Substitutions in an antibody Fv against a DUF3887 domain-containing protein

The target is a DUF3887 domain-containing protein from Cerasicoccus, and the sequence used here may be only one domain of it. The binder is an antibody Fv, a heavy-chain variable domain (H:) paired with a light-chain one (L:). Both the structures and the effects described here come from computation, not measurement; they are likely, but nobody has verified them. Residues are numbered sequentially along each chain.

Target sequence: MKTFLALFSALTLFALSAVADSAPPPSVNTQLDVLLDAIQANDIAKFHSVCDQEMIKAMTPETLKKVSTQIAGPLKAGYDKQYWGMLNRPSGNHAYYWKLHFSSKPDHDLLAEMWIVDGKVAGFYLR

Starting design, heavy then light chain: VH: QVQLVQSGGGVVQPGRSLKLSCLASGYTFTNHHMNWVKQRPGRGLEWIGRIDPEDGSTHYNQDFKDRFTISRDKSKNTLYLQMNSLRPEDTAVYYCARAYMPYLYDWGQGTLVTVSS VL: DIQMTQSPSTLSASVGDRVTITCKASENIDYAISWYQQKPGKAPKLLIYGINMLKTGVPSRFSGSGSGTDFTLTISSLQPDDFATYYCGQSEGDPLTFGQGTKVEVK

The two are predicted to dock like this:
Amino acid sequence: MKTFLALFSALTLFALSAVADSAPPPSVNTQLDVLLDAIQANDIAKFHSVCDQEMIKAMTPETLKKVSTQIAGPLKAGYDKQYWGMLNRPSGNHAYYWKLHFSSKPDHDLLAEMWIVDGKVAGFYLR
Amino acid sequence: QVQLVQSGGGVVQPGRSLKLSCLASGYTFTNHHMNWVKQRPGRGLEWIGRIDPEDGSTHYNQDFKDRFTISRDKSKNTLYLQMNSLRPEDTAVYYCARAYMPYLYDWGQGTLVTVSS
Amino acid sequence: DIQMTQSPSTLSASVGDRVTITCKASENIDYAISWYQQKPGKAPKLLIYGINMLKTGVPSRFSGSGSGTDFTLTISSLQPDDFATYYCGQSEGDPLTFGQGTKVEVK
């Protein structure tokens, strides 16, 4: 059973909608597409191609296979990404957020969280 | 290689001030928040605060906000901790640490400050 | 403030023992936990971040597990180099906070 802990927050999202977030930076959008394509194909080399060294070490072929087994089908069946914005985090590194909506699982949206450090993917979470 | 080289410690009398330095190398200085952490002798770790080196904005542990100021010099890749009105309980080793994602990933060697009454 | 409670405070062990240290957060910290090793006179050294991610260069006998509020650092077969004090820390919320430490010492 996958444990996606919902980030429960009663916070106002005032800053997300007003100022910055009409679209993700093009490079960040491309990086997400590469990751999702790699998950669909269970392609470790493609996944690693946008990652930093720590993320390359963290994402093993075994781990990618587990993720692909869970979500490659829904991804292939059709999905939308809706960019929600970038959050400043307590490190100066940026985390970017999308809602993923799956045609085959319309009541089970996922939150994609992707960290960029020095221009490379340093973290990727689906919850 | 990320290196954080600390300096500026010493023995000072209560009520005096001291400014600690942390020289950073091996990464893009402005891309990572920098933190200060205090460790009293034989005690655990206590977060003082952090600074965004890009714009200089700071966040403090409330316990330190009144007497301690974090700053940086972008042209020198250097982080500072200004400590004012020093007290005997400020006797500690002070660490700078570089953030990676939300984690304190790389640490300086520490600087001992002794406040003798 | 998010409190981090480690147990035990002190642990006596022999080389080859399996060592387990626990850390409990007073509220959900998601994946934002780290484990540090510190030897006398030295800076803390990050071992594990994000629950179970080993920092480069950390031996594979170290592992992390847990979720939400309950986290564990495990050393599968203690080595002489592993006698040290260990801290957990959280970075989900300000102020960043640490456990009080666990001293692992020679039995």

In the starting model, the heavy chain covers one side of the site. In CDR-H1, H:N31, H:H32 and H:H33 reach target N93, D118 and the P90–G92 stretch, and H:R50 in CDR-H2 lies against P90. CDR-H3 runs across the middle: H:Y100 hydrogen-bonds to D52 and rests on E54, V117 and A122, H:M101 covers W115, A122, G123 and Y125, H:P102 touches W115, and H:Y105 hydrogen-bonds to E54. The light chain holds the other side. L:D30 forms a salt bridge with R127, L:Y31 hydrogen-bonds to E113 and W115 and lies on Y125, L:Y49 and L:T56 hydrogen-bond to E54, and L:M53 sits on A58.

The first round makes the substitution H:E54→K in CDR-H2. With it in place, the binder is predicted to bind the target about as well as before, so the parent sequence stays as it is. The glutamate has no steady contact with the target, and neither does the lysine that replaces it. Reversing the charge probably matters little here because the side chain has no partner on the target in either form.

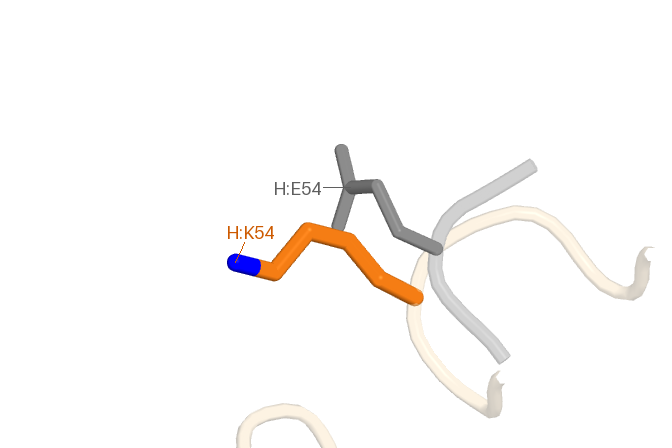
H:E54→K, with the old side chain in gray and the new one in orange; target residues would be blue, but none is close enough to be drawn. Each close-up shows one of several predicted models, with close polar atoms joined by dashes; only those that persist from model to model count as bonds in the text.

The second round turns to CDR-L2 with L:M53→R. Once this is made, the binder is predicted to grip the target more tightly than the parent sequence does, and the substitution is carried forward. The methionine only rests on target A58. The arginine keeps that contact, and its side chain adds a hydrogen bond to the backbone of A122. A long side chain with a polar end can do both jobs, which is a likely reason for the gain.

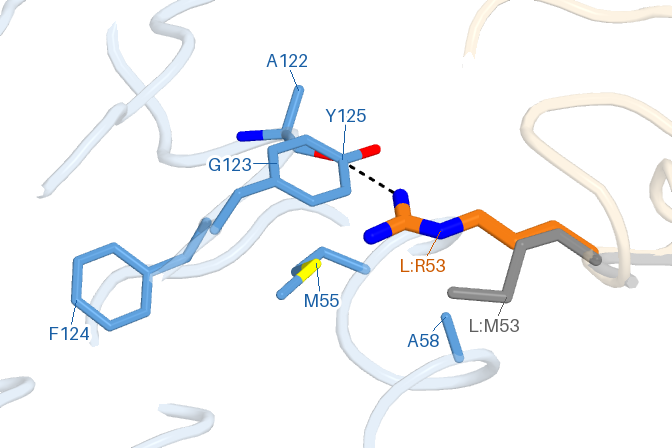
L:M53→R beside target residues M55, A58, A122, G123, F124 and Y125.

In the third round the substitution is L:E92→P, in CDR-L3. By the model's reckoning, this variant is about as good a binder as the parent sequence, which is kept. The change looks costly on paper: the glutamate forms a salt bridge with target R89, the proline has no steady contact, and L:Y31 also loses a hydrogen bond to R89. Charged groups must give up water to pair, so this salt bridge may be worth little overall.

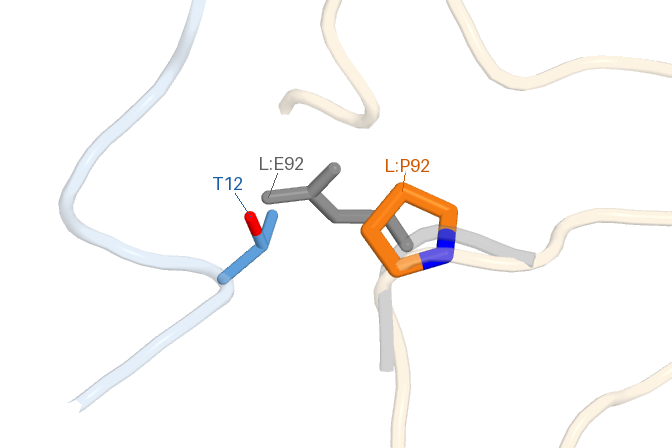
L:E92→P, with the old binder laid onto the new pose and target T12 drawn.

The fourth round stays in CDR-L3 with L:L96→F. Under this substitution, the interface is expected to become neither stronger nor weaker, and the parent sequence does not change. The leucine makes only a slight contact with target S91, whereas the larger phenylalanine lies against P90. Elsewhere, H:M101 gives up its contact with G123. The new contact and the lost one may roughly offset each other.

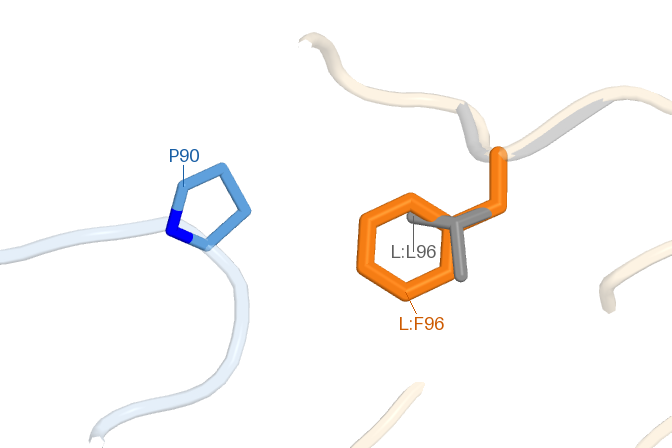
L:L96→F, with the old binder laid onto the new pose and target P90 drawn.

The fifth round replaces the CDR-L1 tyrosine, L:Y31→V. The binder is now predicted to bind the target less readily, and the substitution is dropped. In the parent sequence this tyrosine hydrogen-bonds to target R89, E113 and W115 while its ring lies on E113 and Y125. The valine is left with slight contacts to Y125 and R127. It is smaller and has no polar group, so it probably cannot replace either kind of contact.

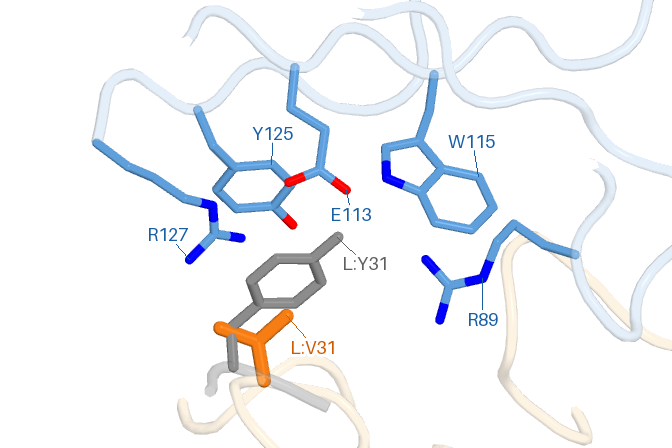
L:Y31→V beside target residues R89, E113, W115, Y125 and R127.

The sixth round tries a small polar residue at the same position, L:Y31→S. With this made, the binder is predicted to hold the target more loosely than the parent sequence does, and it too is set aside. The serine hydrogen-bonds to target R127, but the tyrosine's contacts with R89, E113, W115 and Y125 are gone, and so is the neighboring salt bridge from L:D30 to R127. H:H33 gains hydrogen bonds to P90 and S91, apparently not enough to compensate. Serine keeps a hydroxyl but lacks the ring, which suggests that a polar group alone is not sufficient here.

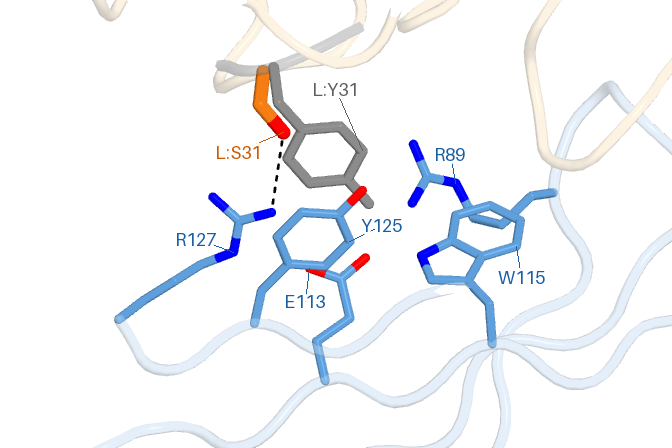
L:Y31→S beside target residues R89, E113, W115, Y125 and R127.

The seventh round combines two substitutions, H:A99→P/L:R53→M, one in CDR-H3 and the other returning CDR-L2 to its starting residue. By the model's reckoning, the double variant is a weaker binder than the parent sequence, which stands. H:A99 has only a slight contact with target N93, while the proline rests on S91. On the light chain, the methionine still covers A58 but no longer reaches the backbone of A122. H:N31 also loses its hydrogen bonds to N93 and D118. The lost polar contacts fit a weaker interface, but this round alone cannot say which substitution is responsible.

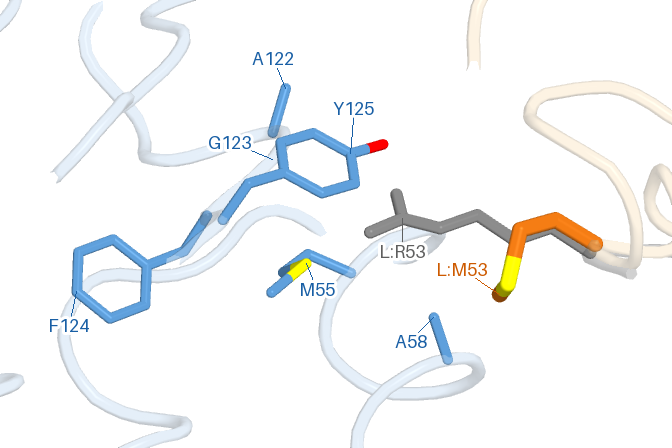
L:R53→M, one of the pair of substitutions, beside target residues M55, A58, A122, G123, F124 and Y125.

The eighth round places a positive charge in the middle of CDR-H3 with H:Y100→R. Under this substitution, the interface with the target is expected to become weaker, and the parent sequence is retained. The tyrosine hydrogen-bonds to target D52 and spreads over D52, E54, V117 and A122. The arginine forms a salt bridge with D52 and still lies on E54 and V117, but it leaves A122. H:Y105 and L:Y31 lose hydrogen bonds to E54 and R89, while H:H32 and H:H33 gain some contacts. The likely reason is that a charge, even one well matched to D52, does not replace the aromatic ring.

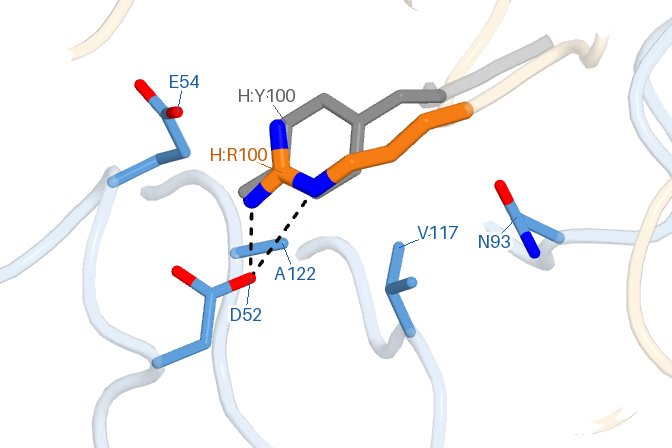
H:Y100→R beside target residues D52, E54, N93, V117 and A122.

The ninth round changes a neighboring loop residue, H:P102→T. The binder is now predicted to bind the target more readily, and the threonine joins the parent sequence. The proline touches only target W115; the threonine touches both W115 and P90. H:H33 also settles on P90 and pairs backbone to backbone with S91. Against that, H:Y100 loses contact with D52, H:M101 with G123, and L:Y31 its hydrogen bond to R89. Closer contact around P90 may account for the gain, though the contacts are mixed and explain it only in part.

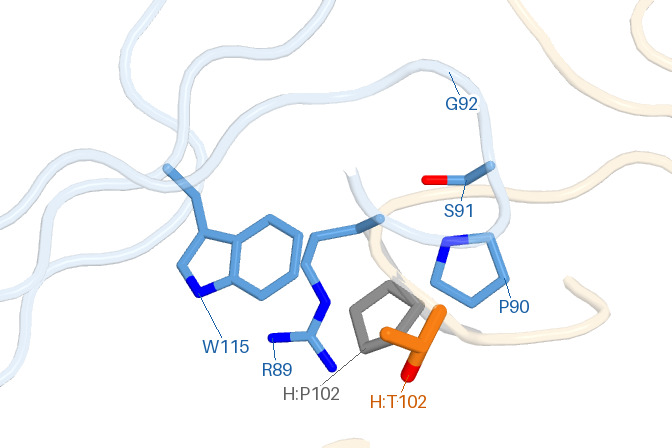
H:P102→T beside target residues R89, P90, S91, G92 and W115.

The tenth round makes two heavy-chain substitutions together, H:R50→N/H:Y100→N. Once both are made, the binder is predicted to grip the target far more loosely than the parent sequence does, and neither is kept. Before the change, H:R50 lies against target P90, and H:Y100 hydrogen-bonds to D52 and covers E54, V117 and A122. Afterward, the model cannot place either asparagine reliably against the target. Asparagine is much shorter than arginine or tyrosine, so both contacts are probably lost, but the pair does not show how the damage is divided.

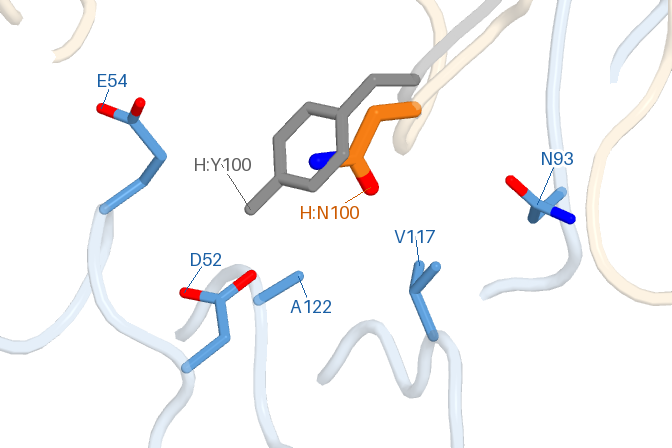
H:Y100→N, one of the pair of substitutions, beside target residues D52, E54, N93, V117 and A122.

The eleventh round returns to CDR-L1 with L:Y31→H. By the model's reckoning, this variant is a weaker binder than the parent sequence, which remains in place. Histidine comes closer to tyrosine than valine or serine does: it keeps a hydrogen bond to target E113 and lies on W115 and Y125. It loses the hydrogen bond to W115, however, and L:D30 now sits close to E113, which carries the same charge. Tyrosine's larger ring and its hydroxyl together seem to suit this spot, and all three replacements lack that combination.

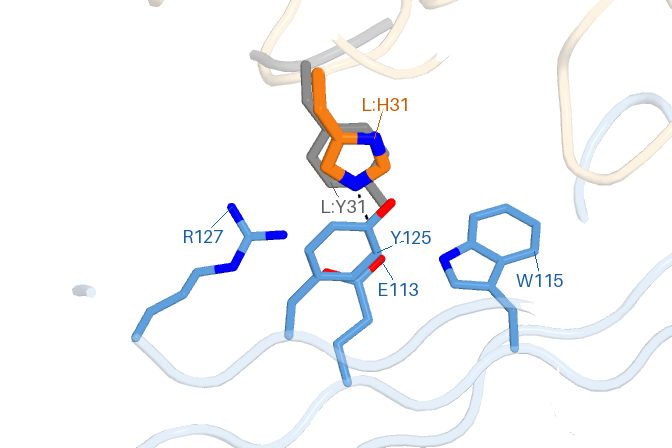
L:Y31→H beside target residues E113, W115, Y125 and R127.

The twelfth round is another pair, H:Y105→H/L:L96→F. Under these substitutions, the interface is expected to become stronger, and both enter the parent sequence. H:Y105 hydrogen-bonds to target E54 and rests on it; the histidine only rests on it. L:L96 has no steady contact, while the phenylalanine lies against P90. L:Y49 now hydrogen-bonds to E54, L:E92 regains its salt bridge with R89, and H:Y100 again touches D52, although H:T102 leaves P90. The phenylalanine alone made little difference on an earlier parent sequence, so the gain may come from the histidine or from the two together. The contacts do not settle which.

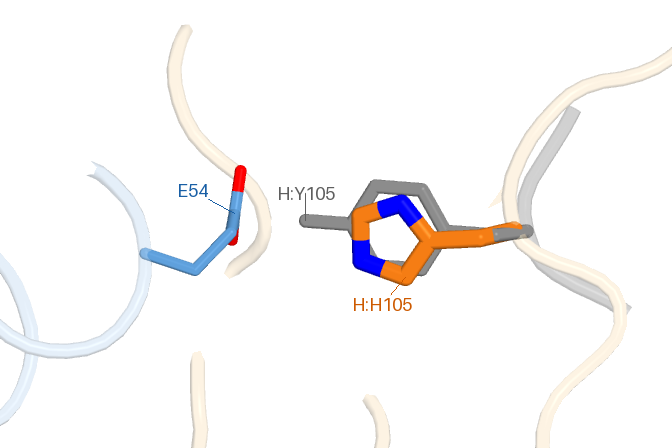
H:Y105→H, one of the pair of substitutions, beside target residue E54.

The thirteenth round reverses a charge in CDR-H2 with H:R50→E. The binder is now predicted to bind the target less readily, and the arginine is kept. The glutamate itself still lies against target P90 and also touches S91. The losses are in its neighbors: H:H33 leaves P90 and gives up its backbone pairing with S91, and H:A99 leaves S91. That loosening fits the weaker prediction, but the contacts do not show why glutamate causes it.

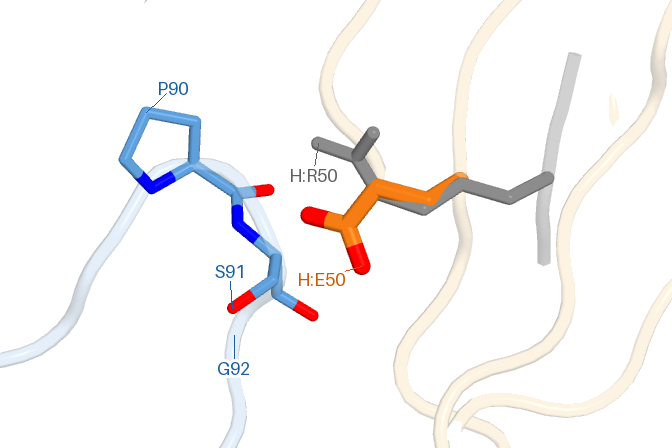
H:R50→E beside target residues P90, S91 and G92.

The fourteenth round tests H:A99→P by itself. With this substitution, the binder is predicted to grip the target about as tightly as the parent sequence does, so the alanine stays. Both residues rest on target S91. H:N31 loses its hydrogen bonds to N93 and D118, while H:H32 gains one to N93 and H:T102 returns to P90, so the changes may balance. The result also makes the L:R53→M half of the earlier pair the likelier cause of that loss, though the two tests start from different parent sequences.

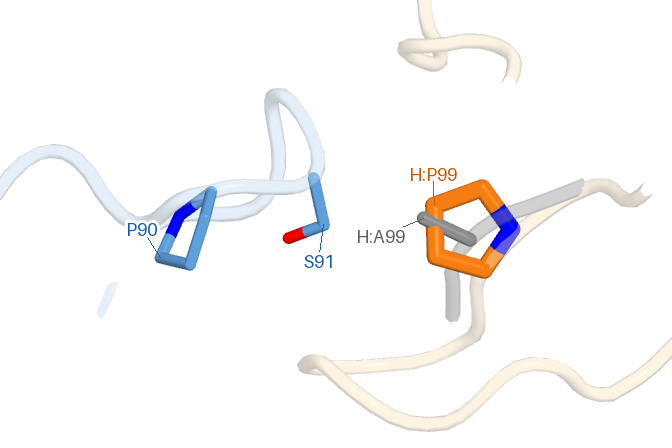
H:A99→P, with the old binder laid onto the new pose and target residues P90 and S91 drawn.

The best design overall is therefore the parent sequence from the twelfth round, which carries L:M53→R, H:P102→T, H:Y105→H and L:L96→F. It is predicted to bind far better than the starting design.

Final design, heavy then light chain: VH: QVQLVQSGGGVVQPGRSLKLSCLASGYTFTNHHMNWVKQRPGRGLEWIGRIDPEDGSTHYNQDFKDRFTISRDKSKNTLYLQMNSLRPEDTAVYYCARAYMTYLHDWGQGTLVTVSS VL: DIQMTQSPSTLSASVGDRVTITCKASENIDYAISWYQQKPGKAPKLLIYGINRLKTGVPSRFSGSGSGTDFTLTISSLQPDDFATYYCGQSEGDPFTFGQGTKVEVK

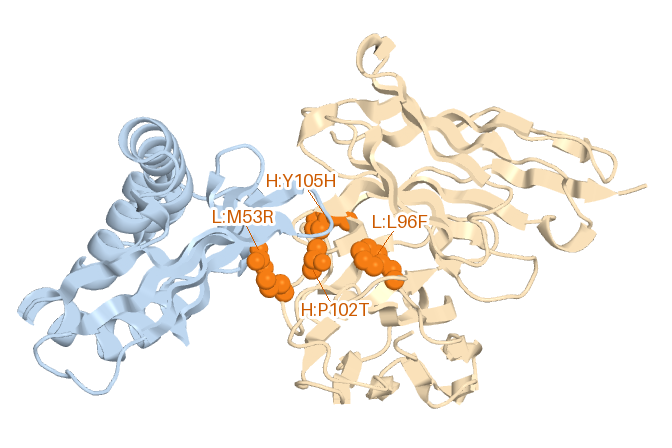
The whole final complex, with the target in pale blue, the binder in pale orange, and the side chains that differ from the start as orange spheres.

Taken together, the predictions favor a binder that keeps tyrosine at two positions. L:Y31 faces target E113, W115 and Y125, where valine, serine and histidine all do worse. H:Y100 faces D52, E54, V117 and A122, where arginine does worse despite its salt bridge, and asparagine fares badly as part of a pair. At L:53 the predictions favor a long side chain with a polar end, able to cover A58 and reach the backbone of A122. At H:50, beside P90, they favor arginine over glutamate, and probably over asparagine, which was tried only alongside a second change. Threonine is preferred to proline at H:102, near P90 and W115. Histidine at H:105 and phenylalanine at L:96 are favored as a pair, with their separate shares unresolved.

Other positions are more forgiving: H:54 tolerates either charge, H:99 accepts alanine or proline, and L:92 does not seem to need its salt bridge with R89. H:N31, H:H32, H:H33, H:M101, L:D30, L:Y49 and L:T56 also line the interface, but they were never varied, so their importance is only suggested by their contacts. The main things to avoid are losing an aromatic ring at the center of the site, expecting a new charge to make up for it, and disturbing the residues that gather around P90 and S91.